Antibody Fv design against a GIY-YIG domain protein

The target is a GIY-YIG domain-containing protein from Pseudomonadota, possibly one domain of a longer chain. Its site comprises a helix bearing both charged and hydrophobic side chains, the neighbouring strands, and the loops that follow the helix.

Target sequence: MSFFQHVVYKITFPNGKIYVGMDIGNPGHSIRYFGSWDRDLVSRDFTREQLADFTLRKQILFESNDKAEIARMESHFIRELRSNEPAIGYNQTHRGQPIPEPKDQ

Starting Fv: VH: EVQLVESGGGLVQPGGSLRLSCAASGFTVSDRWMHWVRQAPGKGLEWVASIHSLADLIYYADSVKGRFTISADTSKNTAYLQMNSLRAEDTAVYYCARDGSGDSDSSGAFDYWGQGTLVTVSS VL: DIQMTQSPSSLSASVGDRVTITCRASQSIYKYLAWYQQKPGKAPKLLIYSASNLQSGVPSRFSGSRSGTDFTLTISSLQPEDFATYYCQQSYNMKYTFGQGTKVEIK

All structures and binding changes described here are computational predictions, with no laboratory measurement behind them. HC and LC mark the antibody's heavy- and light-chain residues, and unmarked residues are the target's. Numbering is sequential along each chain. Each candidate is built on and compared with the parent, the best design up to that point.

Candidate 1. The substitutions are HC Asp56→Asn, HC Asp99→Glu, LC Tyr32→His and LC Met94→Lys. At the start, HC Asp56 forms a salt bridge with Arg57, HC Asp99 has no stable contact, LC Tyr32 lies against Glu85, and LC Met94 against Ile88. Predicted affinity increases, and this becomes the parent. HC Asn56 rests on Gln59, LC His32 hydrogen-bonds to Glu85, and HC Glu99 stays off the target. Elsewhere, the HC Gly102 backbone gains a hydrogen bond to Glu80, and HC Asp103 a salt bridge to Arg79. These polar gains may outweigh the costs: the Arg57 bridge is gone, LC Tyr96 loses its hydrogen bond to Arg82, and LC Lys94 puts a positive charge near that arginine.

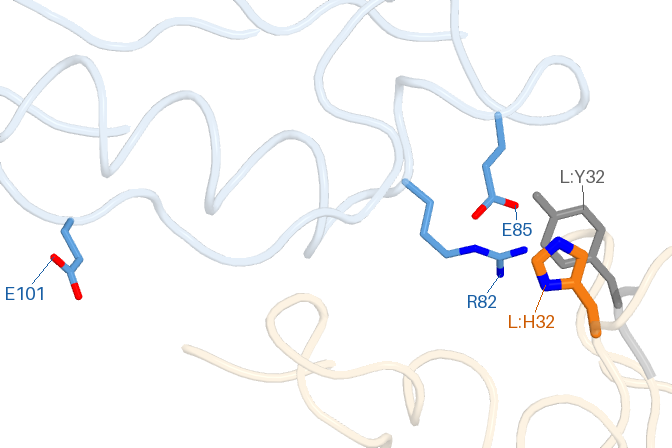
LC Tyr32→His with Arg82, Glu85 and Glu101, showing the old side chain in gray, the new in orange and target residues in blue. Dashes in these pictures mark polar contacts in a single prediction; the text follows the consensus of the predictions, so the two can differ.

Candidate 2. This combines HC His52→Tyr, HC Asn56→Leu, HC Gly102→Glu and LC Tyr92→Leu. HC His52 and the HC Gly102 backbone both hydrogen-bond to Glu80, while HC Asn56 touches Gln59 and LC Tyr92 touches Ala87. The candidate underperforms by a wide margin in silico. It cannot be placed reliably on the target, so its contacts are unknown, but a larger ring and an added acid could both be unwelcome beside Glu80.

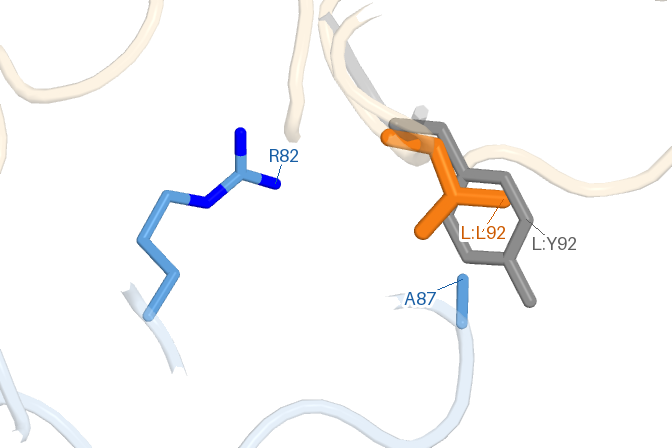
LC Tyr92→Leu, overlaid on the parent's pose, with Arg82 and Ala87.

Candidate 3. HC Ser107→Gly and LC Ser91→Tyr both lie by Arg82, which the first serine grazes and the second hydrogen-bonds through its backbone. The modelled interaction gets stronger, and both substitutions are carried forward. LC Tyr91 keeps the backbone bond, and HC Gly107 has no lasting contact. The contacts do not explain the gain, and neither change can be credited alone.

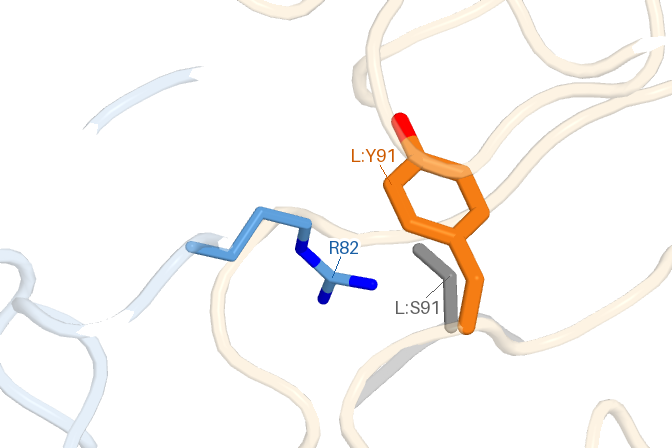
LC Ser91→Tyr beside Arg82.

Candidate 4. The changes are HC Leu54→Val, HC Asp103→Ser, HC Ala109→Gly and LC Tyr30→Asp. HC Leu54 meets Phe77 and Gln59, HC Asp103 holds His76 and Arg79, HC Ala109 is off the interface, and LC Tyr30 covers Pro100 and Glu101. Predicted affinity decreases sharply. The pose shifts, although HC Val54 keeps its contacts. HC Ser103 only brushes Arg79, and LC Asp30 sits near Glu85 and Glu101, so a lost salt bridge and repulsion between acids are likely causes.

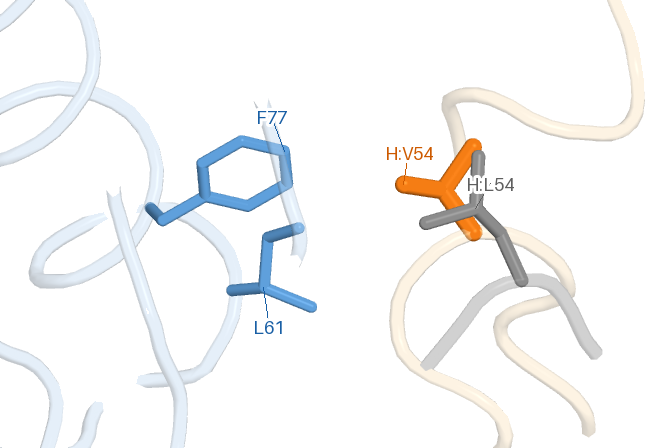
HC Leu54→Val with Leu61 and Phe77.

Candidate 5. HC Leu57→Ile alters a residue nestled against Lys10, Ile18 and Leu81, and LC Tyr92→Gln one lying on Ala87 and Pro102. The pair is expected to hurt binding. HC Ile57 no longer reaches Ile18, LC Gln92 exchanges the ring's packing for a backbone hydrogen bond to Arg82, and LC His32 loses its bond to Glu85. Poorer nonpolar packing probably contributes.

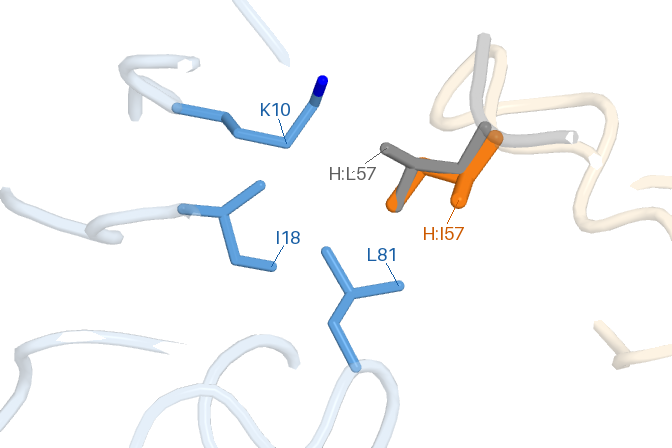
HC Leu57→Ile among Lys10, Ile18 and Leu81.

Candidate 6. HC Ser101→Val comes with LC Lys94→Met. The serine skims Glu80, and the lysine leans on Ile88 close to Arg82. The modelled interaction gets much weaker, and no dependable binding mode emerges. Removing the apparent repulsion with Arg82 thus brings no net benefit in this pairing, for reasons that remain unclear.

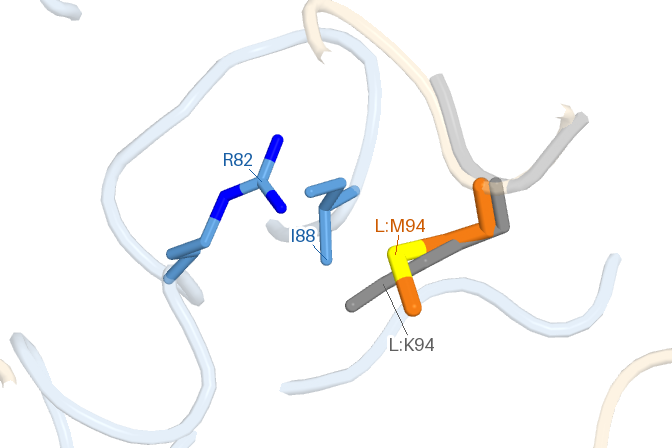
LC Lys94→Met with Arg82 and Ile88.

Candidate 7. HC Arg32→Gly removes a side chain at the fringe of Glu80, and LC Tyr91→Val changes a residue whose backbone bonds to Arg82. Predicted affinity falls steeply. The Fv's placement is too uncertain to assign contacts; the two large side chains may have supported the shapes of their loops.

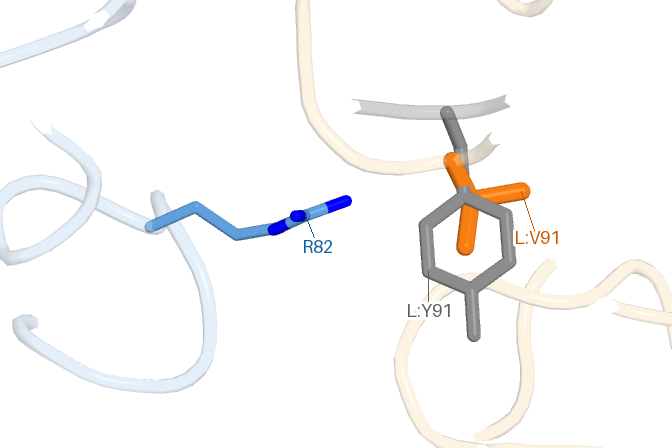
LC Tyr91→Val next to Arg82.

Candidate 8. Here the substitutions are HC Arg32→Ser, HC Gly107→Phe, LC Gln27→His and LC Tyr91→Ser. Of the old residues, HC Arg32 grazes Glu80 and LC Tyr91 bonds to Arg82, while the others make no regular contact. In silico, the set greatly underperforms the parent. HC Phe107 presses against Glu80 and Arg82, and the other three positions keep their contact patterns. LC Tyr92 leaves Ala87 and gains a backbone bond to Arg82, suggesting that the changes rearrange the fit around this arginine.

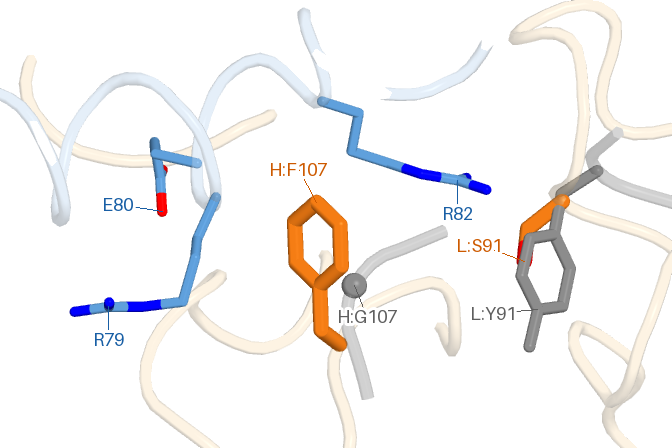
HC Gly107→Phe and LC Tyr91→Ser with Arg79, Glu80 and Arg82.

Candidate 9. HC Asp103→Glu and HC Gly108→Pro both fall in CDR-H3. The aspartate hydrogen-bonds to His76 and pairs with Arg79, and the glycine lightly touches Arg82. Together they are expected to hurt binding considerably. HC Glu103 retains His76 but loses the salt bridge, and HC Pro108 rests on Arg82. The longer acid may be poorly positioned for Arg79, or proline may constrain the loop.

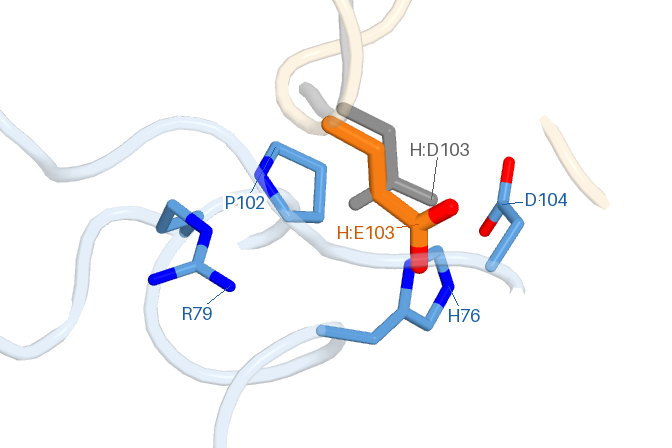
HC Asp103→Glu with His76, Arg79, Pro102 and Asp104.

Candidate 10. HC Leu54→Ile is paired with HC Gly107→Ala. The leucine lies against Phe77 and bonds to Gln59 through its backbone; the glycine has no consistent partner. Predicted affinity is essentially unchanged, and the parent stays. HC Ile54 preserves both contacts, HC Ala107 reaches Arg82, and HC Asp103 loses its packing against His76. Both positions seem to tolerate these conservative changes.

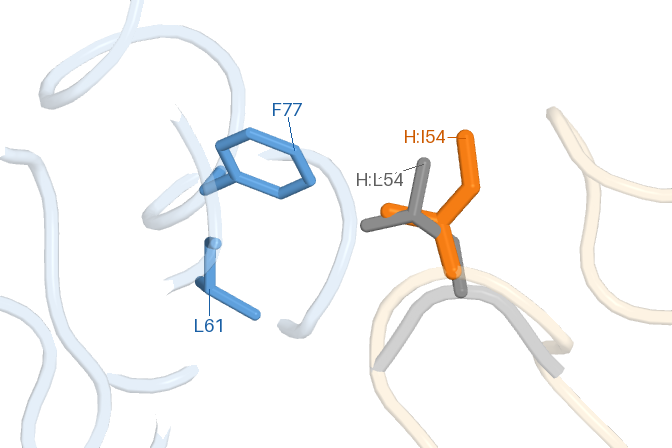
HC Leu54→Ile with Leu61 and Phe77.

Candidate 11. This carries HC Gly107→Gln, LC Ser28→Phe, LC His32→Tyr and LC Tyr92→Met. In the parent, HC Gly107 is clear of the target, LC Ser28 skims Pro102 to Asp104, LC His32 bonds to Glu85, and LC Tyr92 covers Ala87 and Pro102. The modelled interaction becomes far weaker. Yet HC Gln107 hydrogen-bonds to the backbone of Arg79 and Glu80, LC Phe28 meets Glu101 and Pro102, and the LC Met92 backbone bonds to Arg82. These additions may not make up for the lost Glu85 hydrogen bond and Ala87 packing.

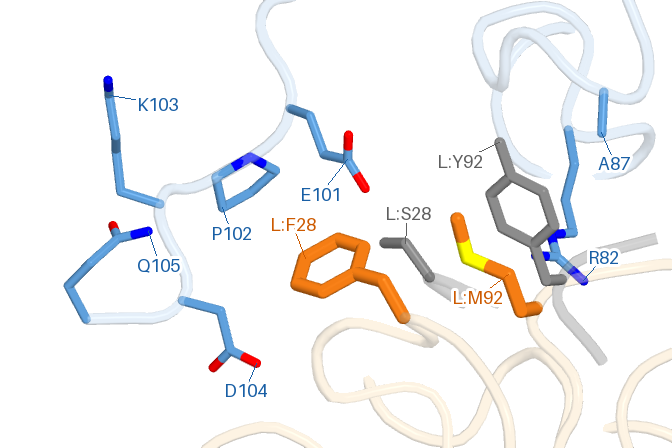
LC Tyr92→Met and LC Ser28→Phe with Arg82, Ala87 and Glu101 through Gln105.

Candidate 12. The substitutions are HC Leu54→Arg, HC Ser101→Phe, HC Gly108→Arg and LC Tyr92→Ala. The leucine sits on Phe77, the serine and glycine brush Glu80 and Arg82 respectively, and the tyrosine lies over Ala87 and Pro102. A large decrease in predicted affinity follows, with no trustworthy pose. Arginine plausibly suits neither hydrophobic Phe77 nor positive Arg82.

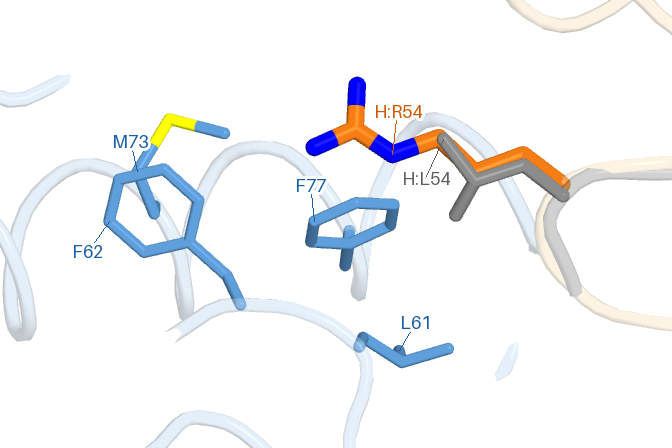
HC Leu54→Arg with Leu61, Phe62, Met73 and Phe77.

Candidate 13. HC Asn56→Asp restores the starting residue at a position touching Gln59, and HC Ser101→Lys lengthens one that just reaches Glu80. This underperforms heavily in silico. HC Asp56 regains the Arg57 salt bridge in place of Gln59, while HC Lys101 forms no bridge with Glu80. The neutral amide may position CDR-H2 better, though the lysine could also be responsible.

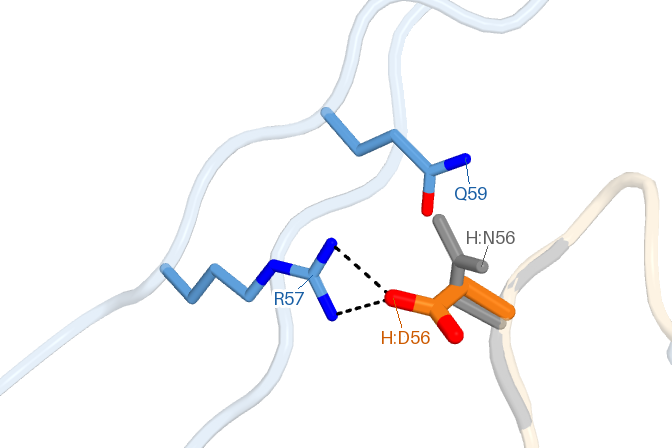
HC Asn56→Asp with Arg57 and Gln59.

Candidate 14. HC Asn56→Asp now joins LC His32→Tyr, LC Tyr91→Trp and LC Asn93→Ser. In order, the old residues contact Gln59, Glu85, Arg82 and, faintly, Ala87. The combination is expected to hurt binding substantially. HC Asp56 again pairs with Arg57, LC Tyr32 hydrogen-bonds to Glu85, LC Trp91 adds packing against Arg82, and LC Ser93 grazes it. LC Tyr92 loses Ala87, which may contribute, as may the move away from Gln59.

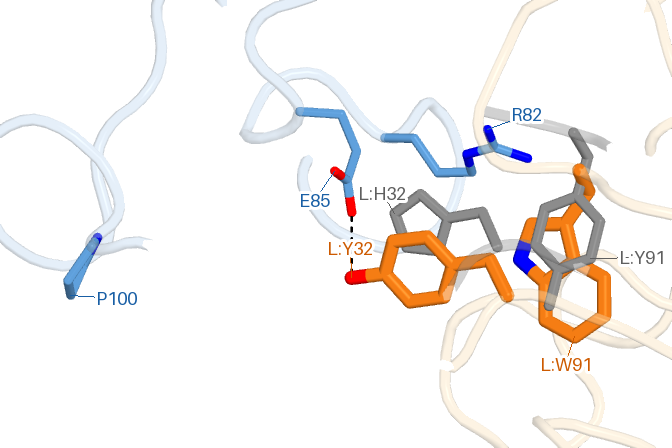
LC His32→Tyr and LC Tyr91→Trp with Arg82, Glu85 and Pro100.

Candidate 15. The changes are HC Leu54→Asn, HC Ala55→Ile, HC Asp103→His and LC Tyr91→Gln. HC Leu54 and HC Ala55 cover Phe77 and Leu81, with backbone bonds to Gln59 and Lys10; HC Asp103 engages His76 and Arg79, and LC Tyr91 bonds to Arg82. The modelled interaction weakens greatly. No pose is reliable, but losing a hydrophobic side chain at Phe77 and the acid facing Arg79 could account for this.

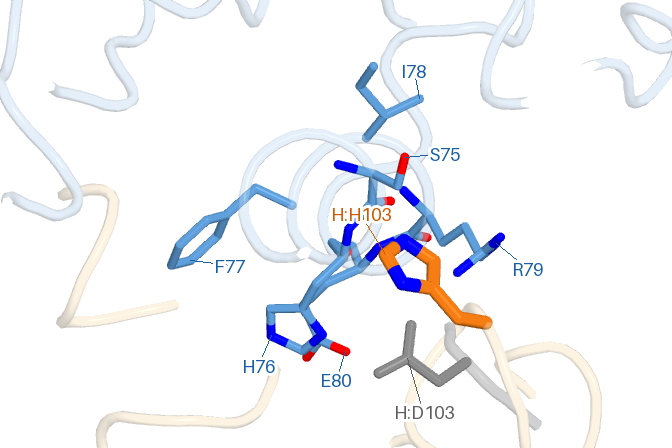
HC Asp103→His, overlaid on the parent's pose, with Ser75 through Glu80.

The best design overall is candidate 3, carrying HC Asp56→Asn, HC Asp99→Glu, HC Ser107→Gly, LC Tyr32→His, LC Ser91→Tyr and LC Met94→Lys. It far outperforms the starting Fv in silico, and its interface is predicted with moderate confidence.

Final Fv: VH: EVQLVESGGGLVQPGGSLRLSCAASGFTVSDRWMHWVRQAPGKGLEWVASIHSLANLIYYADSVKGRFTISADTSKNTAYLQMNSLRAEDTAVYYCAREGSGDSDSGGAFDYWGQGTLVTVSS VL: DIQMTQSPSSLSASVGDRVTITCRASQSIYKHLAWYQQKPGKAPKLLIYSASNLQSGVPSRFSGSRSGTDFTLTISSLQPEDFATYYCQQYYNKKYTFGQGTKVEIK

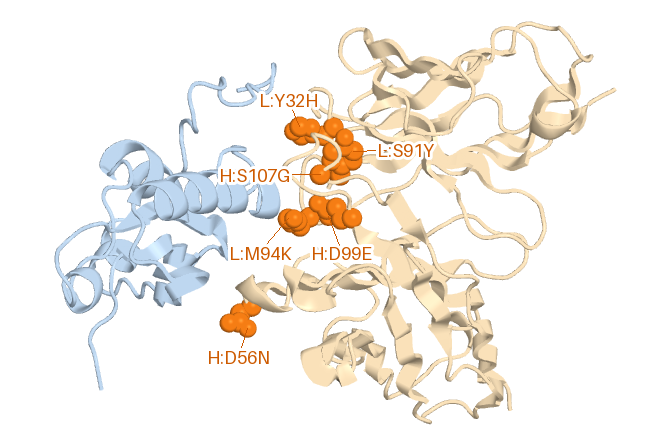
The final complex, with the target in pale blue, the Fv in pale orange and side chains that differ from the start as orange spheres.

The predictions favor a heavy chain that covers the target's hydrophobic patch and pairs with the charges beside it. HC Trp33 and HC His52 hold Glu80 and Leu81, while HC Leu54 (or isoleucine), HC Ala55 and HC Leu57 supply aliphatic packing across Phe77, Leu81 and Ile18. Neutral HC Asn56 meets Gln59, the HC Gly102 backbone bonds to Glu80, and the short acid HC Asp103 links His76 and Arg79. HC position 107 fares best as glycine or alanine.

On the light chain, the favored designs keep aromatic LC Tyr30 and LC Tyr92 against the target's loops, LC His32 bonded to Glu85, the LC Tyr91 backbone bonded to Arg82, and LC Lys94 on Ile88. The predictions argue against adding acid near Glu85 and Glu101, enlarging HC Ser101, putting bulk at HC positions 107 and 108, or giving up existing packing for extra hydrogen bonds. Because every candidate changes several residues, each single-position preference is an inference.